The site on centrosome-associated protein 350 asks a binder to cover aliphatic and aromatic side chains on a set of strands while accommodating the polar and charged groups of the neighboring loops. The binder here is a nanobody, and each trial places one mutation in the running best. All structures and binding changes are computed predictions, not measurements.

Target sequence: GSSGSSGVEHEQQVTESPSLASVPTADELFDFHIGDRVLIGNVQPGILRFKGETSFAKGFWAGVELDKPEGNNNGTYDGIAYFECKEKHGIFAPPQKISHIPENFDDYVDINEDEDSGPSSG

Starting nanobody: EVQLVESGGGLVQPGGSLRLSCAASGRTSSLKAMGWYRQAPGKGRELVAGIDVVLDITGYADSVKGRFTISRDNAKNTLYLQMNSLRPEDTAVYYCAFSTRLLTKFGLEGYDYWGQGTLVTVSS

Predicted starting complex, target first:
Amino acid sequence: GSSGSSGVEHEQQVTESPSLASVPTADELFDFHIGDRVLIGNVQPGILRFKGETSFAKGFWAGVELDKPEGNNNGTYDGIAYFECKEKHGIFAPPQKISHIPENFDDYVDINEDEDSGPSSG
Amino acid sequence: EVQLVESGGGLVQPGGSLRLSCAASGRTSSLKAMGWYRQAPGKGRELVAGIDVVLDITGYADSVKGRFTISRDNAKNTLYLQMNSLRPEDTAVYYCAFSTRLLTKFGLEGYDYWGQGTLVTVSS
Repeated sequence: GSSGSSGVEHEQQVTESPSLASVPTADELFDFHIGDRVLIGNVQPGILRFKGETSFAKGFWAGVELDKPEGNNNGTYDGIAYFECKEKHGIFAPPQKISHIPENFDDYVDINEDEDSGPSSG
Repeated sequence: EVQLVESGGGLVQPGGSLRLSCAASGRTSSLKAMGWYRQAPGKGRELVAGIDVVLDITGYADSVKGRFTISRDNAKNTLYLQMNSLRPEDTAVYYCAFSTRLLTKFGLEGYDYWGQGTLVTVSS
């Protein structure tokens, strides 16, 4: 058998929306479930808490609870609760920016955590 | 810890073009979203254009769509606004704003840093 490296086959059929994210949303998020660990834009880790339409914008959206307070909501936006999380941990992102967290996540962490002797350690 | 300085404003005739620049200095590696806002005399500050570089979202006010283009140069930590087909109603002080957080929509909230402004006058 030829264990050729003909690239990814059955795993990645990127043919649904070749020209743009016109409406790839439902198909792109089908492989994601609420509670999944996800990465936004290949840099921001979080947990998928919502997927669907919203009242603030047309289209399909992913609601994510970020690991860090680098979002802009707590799961409620314009008075409508889509999910619940700590303030500034929530963000809504286009589905095409959502990916599963790869096994070598440390390569995506460009963190300069404010870990200059955090206050919790004496 | 981030300082923003706008430049590129000036006097221009209707139909003309200008390019605004917003230079960011300091802890710029944490910046994720940025925008241009404007305030005409006697009016409130309003969105012109915004970009979230993580979400890859760009937004424009309806009044400038097709005429203005937001862009940036990561290597120089500079945000740009290309303004074409300028009209007298574009006369305003233009401000850049940067955020350390992701922004899905570009309102007046969510920005951590604001520049001092650059005046654009479009005189007929």

Residues are numbered sequentially along each chain, not by an antibody scheme.

The first trial mutates Arg101 to Gln in CDR3. The arginine lies against target Glu70, Gly71 and Lys88, despite sharing the lysine's charge. The mutation is predicted to hurt binding severely, and the complex cannot be modelled reliably. Arginine's reach and its charge near Glu70 may outweigh any repulsion from Lys88.

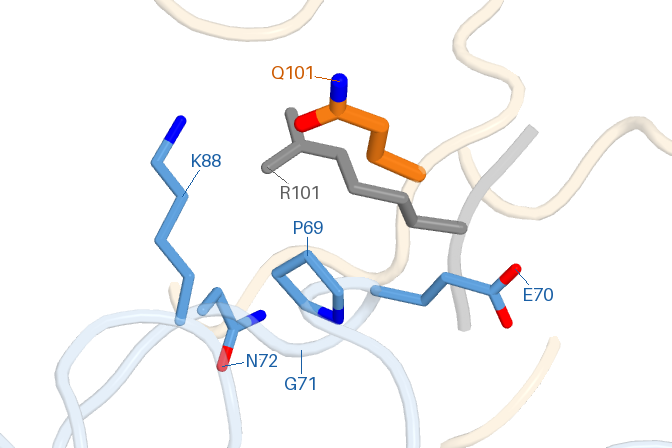
Arg101 to Gln, with the old side chain in gray, the new one in orange, and target residues including Glu70, Gly71 and Lys88 in blue. Each close-up shows one of several predicted models, with close polar atoms joined by dashes; the text counts only contacts that most of the models share.

Leu55 to Ile alters a CDR2 residue that rests on target Ala93 and Pro94. In the prediction, this appears to compromise binding greatly, leaving no dependable placement. Since size and hydrophobicity are conserved, branching next to the backbone probably fits poorly here.

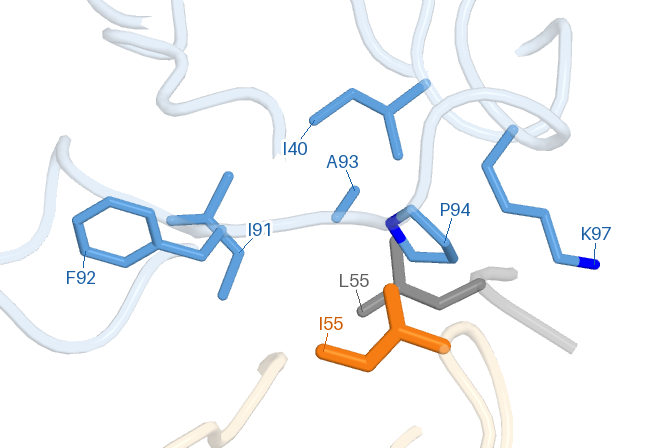
Leu55 to Ile, near target Ile91, Ala93 and Pro94.

Ile57 to Val shortens the CDR2 side chain that meets target Trp61 and Pro94. It seems highly unfavorable to predicted binding. The new contacts are uncertain, but isoleucine's extra carbon may be needed to reach these two rings.

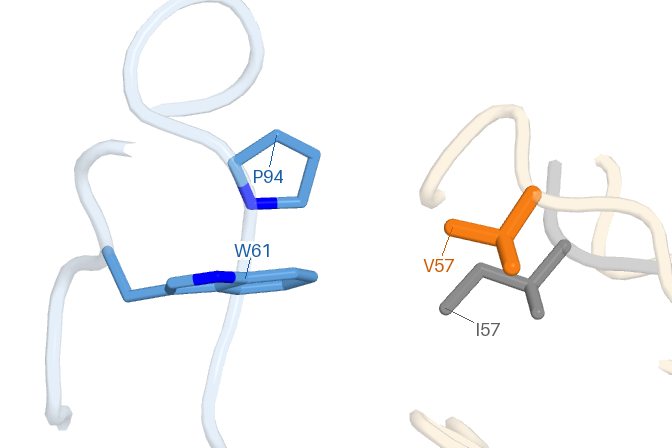
Ile57 to Val, beside target Trp61 and Pro94.

The next trial mutates Leu102 to Tyr in CDR3. The leucine contacts target Ile40 and Ile91, and its backbone hydrogen bonds to that of target Glu70. Computed binding falls sharply, and no clear arrangement emerges. A large ring with a polar tip is plausibly hard to fit into this aliphatic patch.

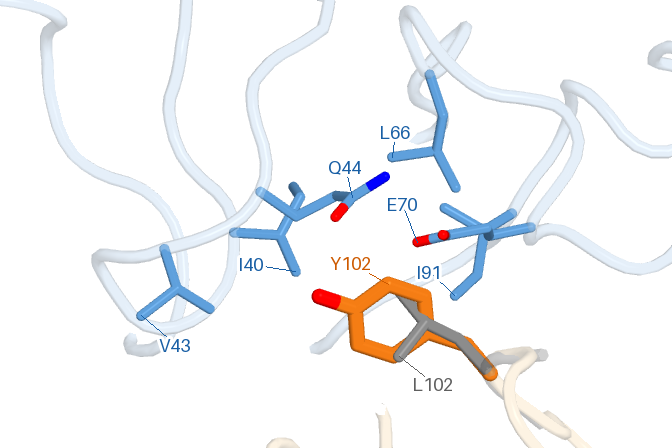
Leu102 to Tyr, among target Ile40, Leu66, Glu70 and Ile91.

Thr104 to Ser removes a methyl group from a CDR3 residue that touches target Trp61 and Phe92 and hydrogen bonds to the Phe92 backbone. This appears to compromise modelled binding badly, with the interface left undefined. Serine keeps the hydroxyl, so the loss of nonpolar bulk is the likelier cause.

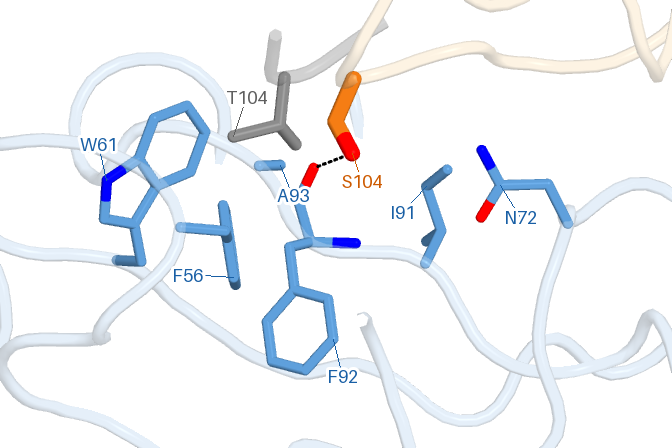
Thr104 to Ser, with target Phe56, Trp61 and Phe92.

Leu55 to Arg puts a long, charged side chain at the CDR2 contact with target Ala93 and Pro94. It seems strongly unfavorable to predicted binding and yields no trustworthy complex. Together with the isoleucine result, this suggests that the spot requires both leucine's shape and its nonpolar character.

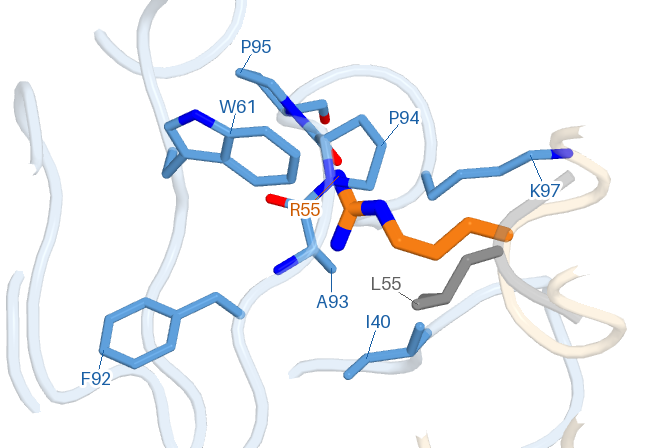
Leu55 to Arg, overlaid on the earlier design's pose, near target Ala93, Pro94 and Lys97.

Lys105 to Arg keeps the charge of a CDR3 residue that leans on target Phe56. The mutation is predicted to help binding and enters the running best. The arginine hydrogen bonds to the backbone of Phe56 and lies against target Tyr77. Its flat guanidinium group, rich in donors, probably suits a backbone carbonyl and an aromatic ring better than lysine's amine does.

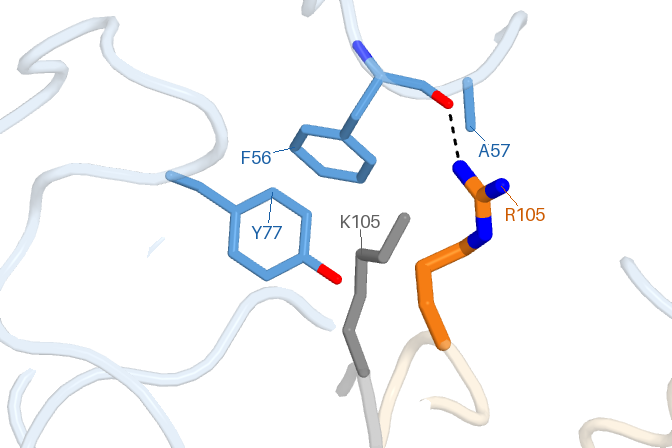
Lys105 to Arg, with target Phe56, Ala57 and Tyr77.

Ser30 to Ile changes a CDR1 residue that has no persistent contact with the target. It appears to compromise computed binding and is not kept. The isoleucine makes no lasting contact either, so the interface does not explain the decline.

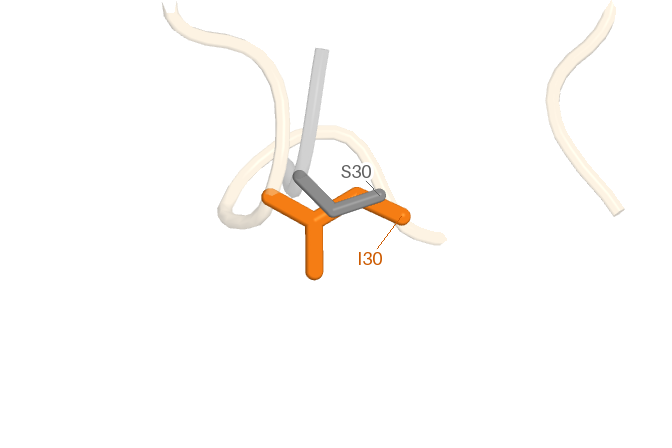
Ser30 to Ile, with no target residue close enough to be drawn.

Val54 to Leu enlarges the CDR2 side chain that sits on target Ile40 and Val43. Placed in the running best, it seems very unfavorable to predicted binding. The nanobody can no longer be positioned with confidence, perhaps because this hydrophobic contact has no room for a longer residue.

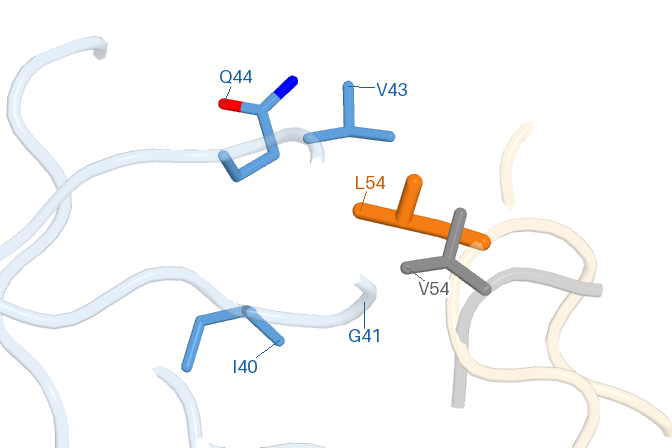
Val54 to Leu, beside target Ile40, Gly41, Val43 and Gln44.

Ile57 to Thr brings a hydroxyl to the CDR2 contact with target Trp61 and Pro94. Modelled binding suffers heavily, and the geometry is unresolved. Threonine and valine both keep isoleucine's branching but are shorter, which points to nonpolar reach as the shared deficit.

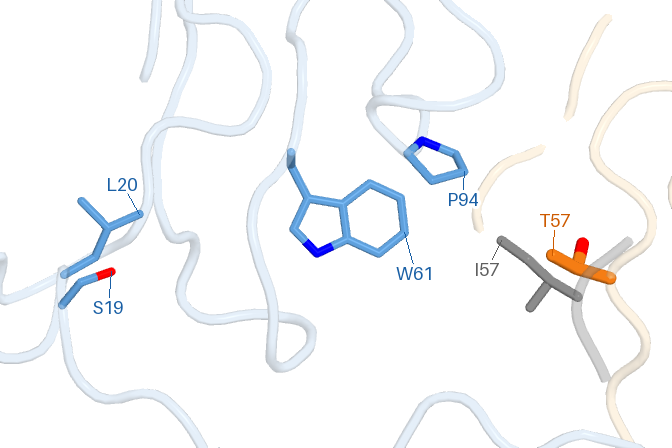
Ile57 to Thr, with target Ser19, Leu20, Trp61 and Pro94.

Leu103 to Phe places a ring in CDR3 where the leucine only grazes target Asn72 and Ile91. This appears to weaken predicted binding drastically, with no reliable structure for the complex. Even a lightly engaged position may lack space for a rigid aromatic group.

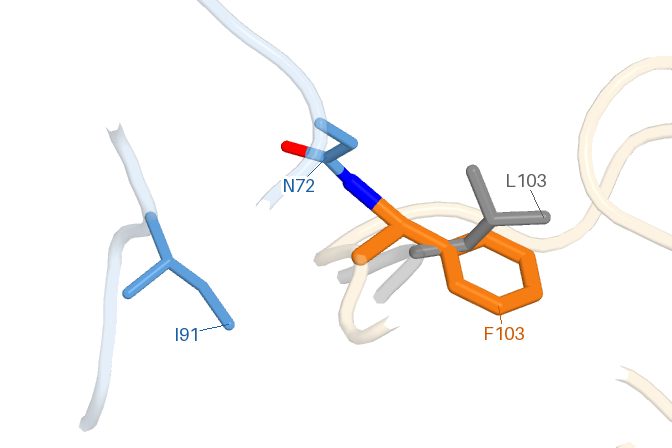
Leu103 to Phe, near target Asn72 and Ile91.

Thr58 to Ser trims a CDR2 residue that does not consistently touch the target. It seems highly unfavorable to computed binding, and the binding mode becomes uncertain. No direct contact accounts for this, though the branched side chain may support the conformation of CDR2.

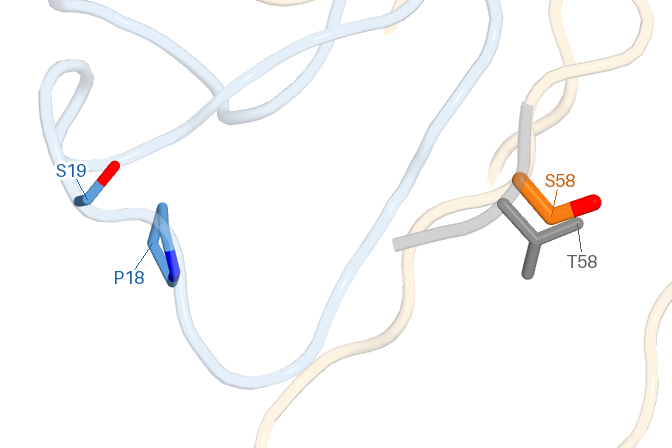
Thr58 to Ser, with target Pro18 and Ser19.

Thr58 to Val replaces the hydroxyl of the same noncontacting residue with a methyl group. The mutation is predicted neither to help nor to hurt binding appreciably, and threonine stays. Valine also makes no regular target contact, while binder Val54 loses its contact with target Val43. Set beside serine, it suggests that branched shape matters more here than the hydroxyl.

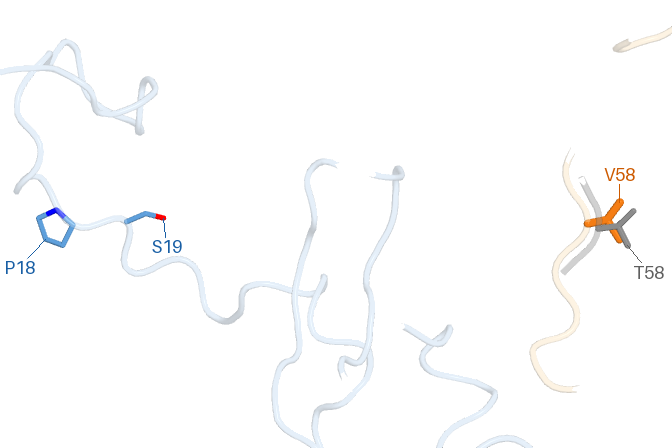
Thr58 to Val, with target Pro18 and Ser19.

Thr104 to Phe puts an aromatic ring in place of the CDR3 residue that contacts target Trp61 and Phe92 and hydrogen bonds to the latter's backbone. It appears to boost modelled binding and is carried forward alongside Arg105. The nanobody shifts, and the phenylalanine settles among target Phe56, Asn72, Tyr77, Ile91 and Phe92. Filling this largely aromatic surrounding probably more than repays the lost hydrogen bond and Trp61 contact.

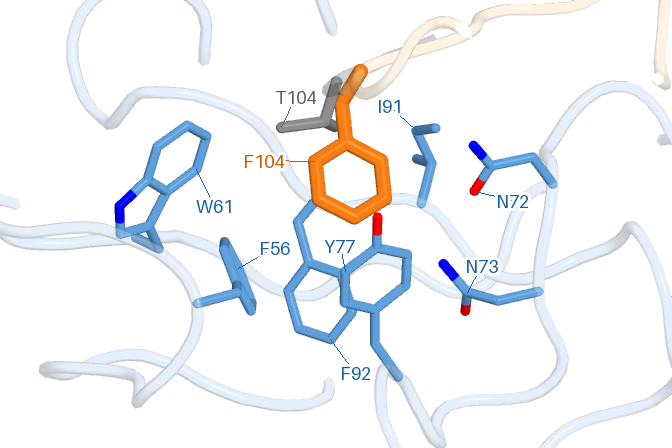
Thr104 to Phe, among target Phe56, Asn72, Tyr77, Ile91 and Phe92.

Asp56 to Arg reverses a charge in CDR2. The aspartate lies against target Lys97, with which it forms a salt bridge in the starting design. The reversal seems strongly unfavorable to predicted binding. No credible placement results, and repulsion from Lys97 is a likely reason.

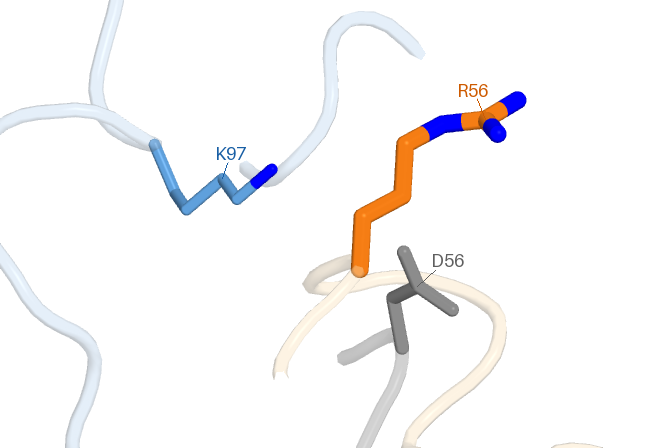
Asp56 to Arg, beside target Lys97.

Leu102 to Ile moves the branch point of a CDR3 residue that now touches target Ile40, Gln44 and Ile91 and retains its backbone hydrogen bond with Glu70. The mutation is predicted to hurt binding, so leucine remains. In a shifted pose, isoleucine keeps all of these contacts except Ile40. Binder Asp56 regains its salt bridge with target Lys97, but binder Leu55 parts from target Ile91, and binder Arg105 loses its hydrogen bond to target Phe56. As with tyrosine, a mismatch in shape is the probable cause.

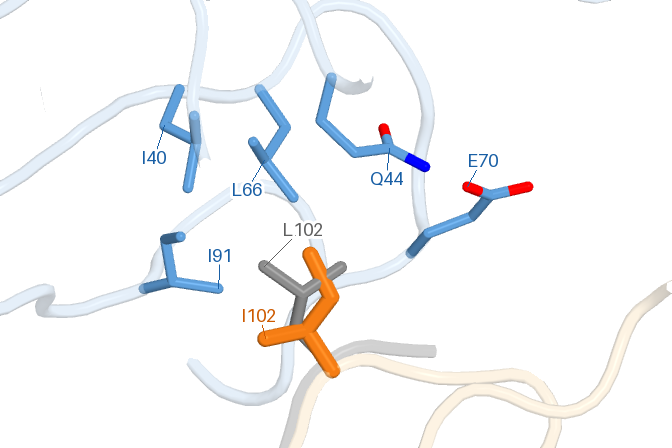
Leu102 to Ile, among target Ile40, Gln44, Glu70 and Ile91.

Arg105 to Gly removes the CDR3 side chain at the contact with target Tyr77 and the backbone of target Phe56. This appears to compromise computed binding severely, leaving the complex ill defined. The missing interactions, possibly compounded by a more flexible loop, would account for the drop.

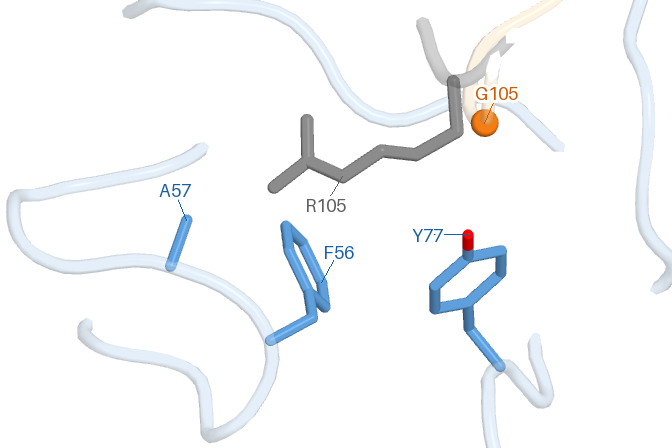
Arg105 to Gly, overlaid on the earlier design's pose, with target Phe56, Ala57 and Tyr77.

Leu103 to Met puts an unbranched side chain where CDR3 brushes target Asn72 and Ile91. It seems favorable to predicted binding and joins the running best. Methionine touches the same residues just as lightly, so the contacts do not explain the gain. Its flexibility may let it fit where phenylalanine cannot.

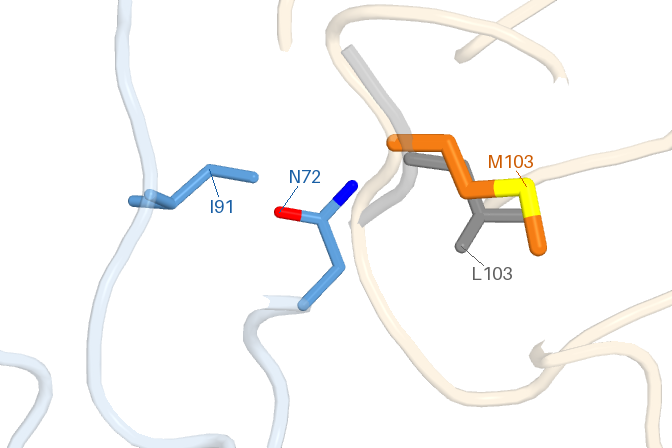
Leu103 to Met, near target Asn72 and Ile91.

The best design overall combines Leu103 to Met, Thr104 to Phe and Lys105 to Arg, all in CDR3. It is predicted to bind far better than the starting nanobody, and its interface is modelled with confidence.

Final nanobody: EVQLVESGGGLVQPGGSLRLSCAASGRTSSLKAMGWYRQAPGKGRELVAGIDVVLDITGYADSVKGRFTISRDNAKNTLYLQMNSLRPEDTAVYYCAFSTRLMFRFGLEGYDYWGQGTLVTVSS

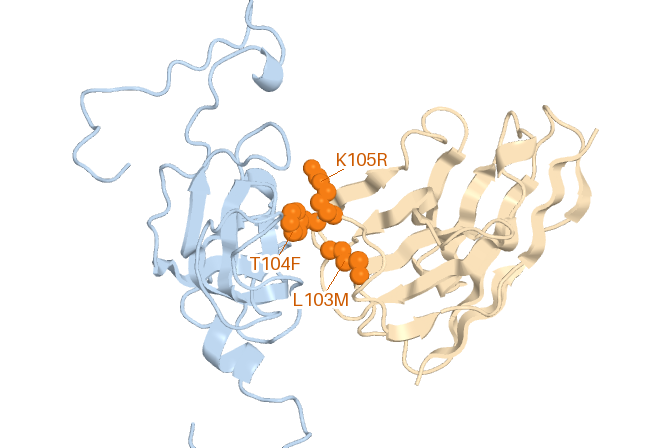
The final complex, with the target in pale blue, the binder in pale orange and the side chains that differ from the start as orange spheres.

For this target, the predictions favor a closely fitted hydrophobic surface built from CDR2 and CDR3. In CDR2, that means a compact Val54 on target Ile40 and Val43, Leu55 on target Ile91, Ala93 and Pro94, and the full length of Ile57 against target Trp61 and Pro94, followed by threonine or valine at position 58. In CDR3, it means Leu102 against target Gln44, Leu66 and Ile91 with its backbone bonded to Glu70, a flexible Met103, and an aromatic Phe104 among target Phe56, Tyr77 and Phe92.

Around this core, the predictions favor charged binder residues: Lys32 in a salt bridge with target Glu70, Arg101 beside the same glutamate, Asp56 by target Lys97 and Arg105 on target Tyr77. They disfavor rings at binder positions 102 and 103, positive charge at 55 and 56, isoleucine at 30, and smaller side chains at 57, 58, 101, 104 and 105. Even exchanges among valine, leucine and isoleucine at 54, 55, 57 and 102 are expected to weaken binding, so hydrophobicity appears useful here only when the shape also fits.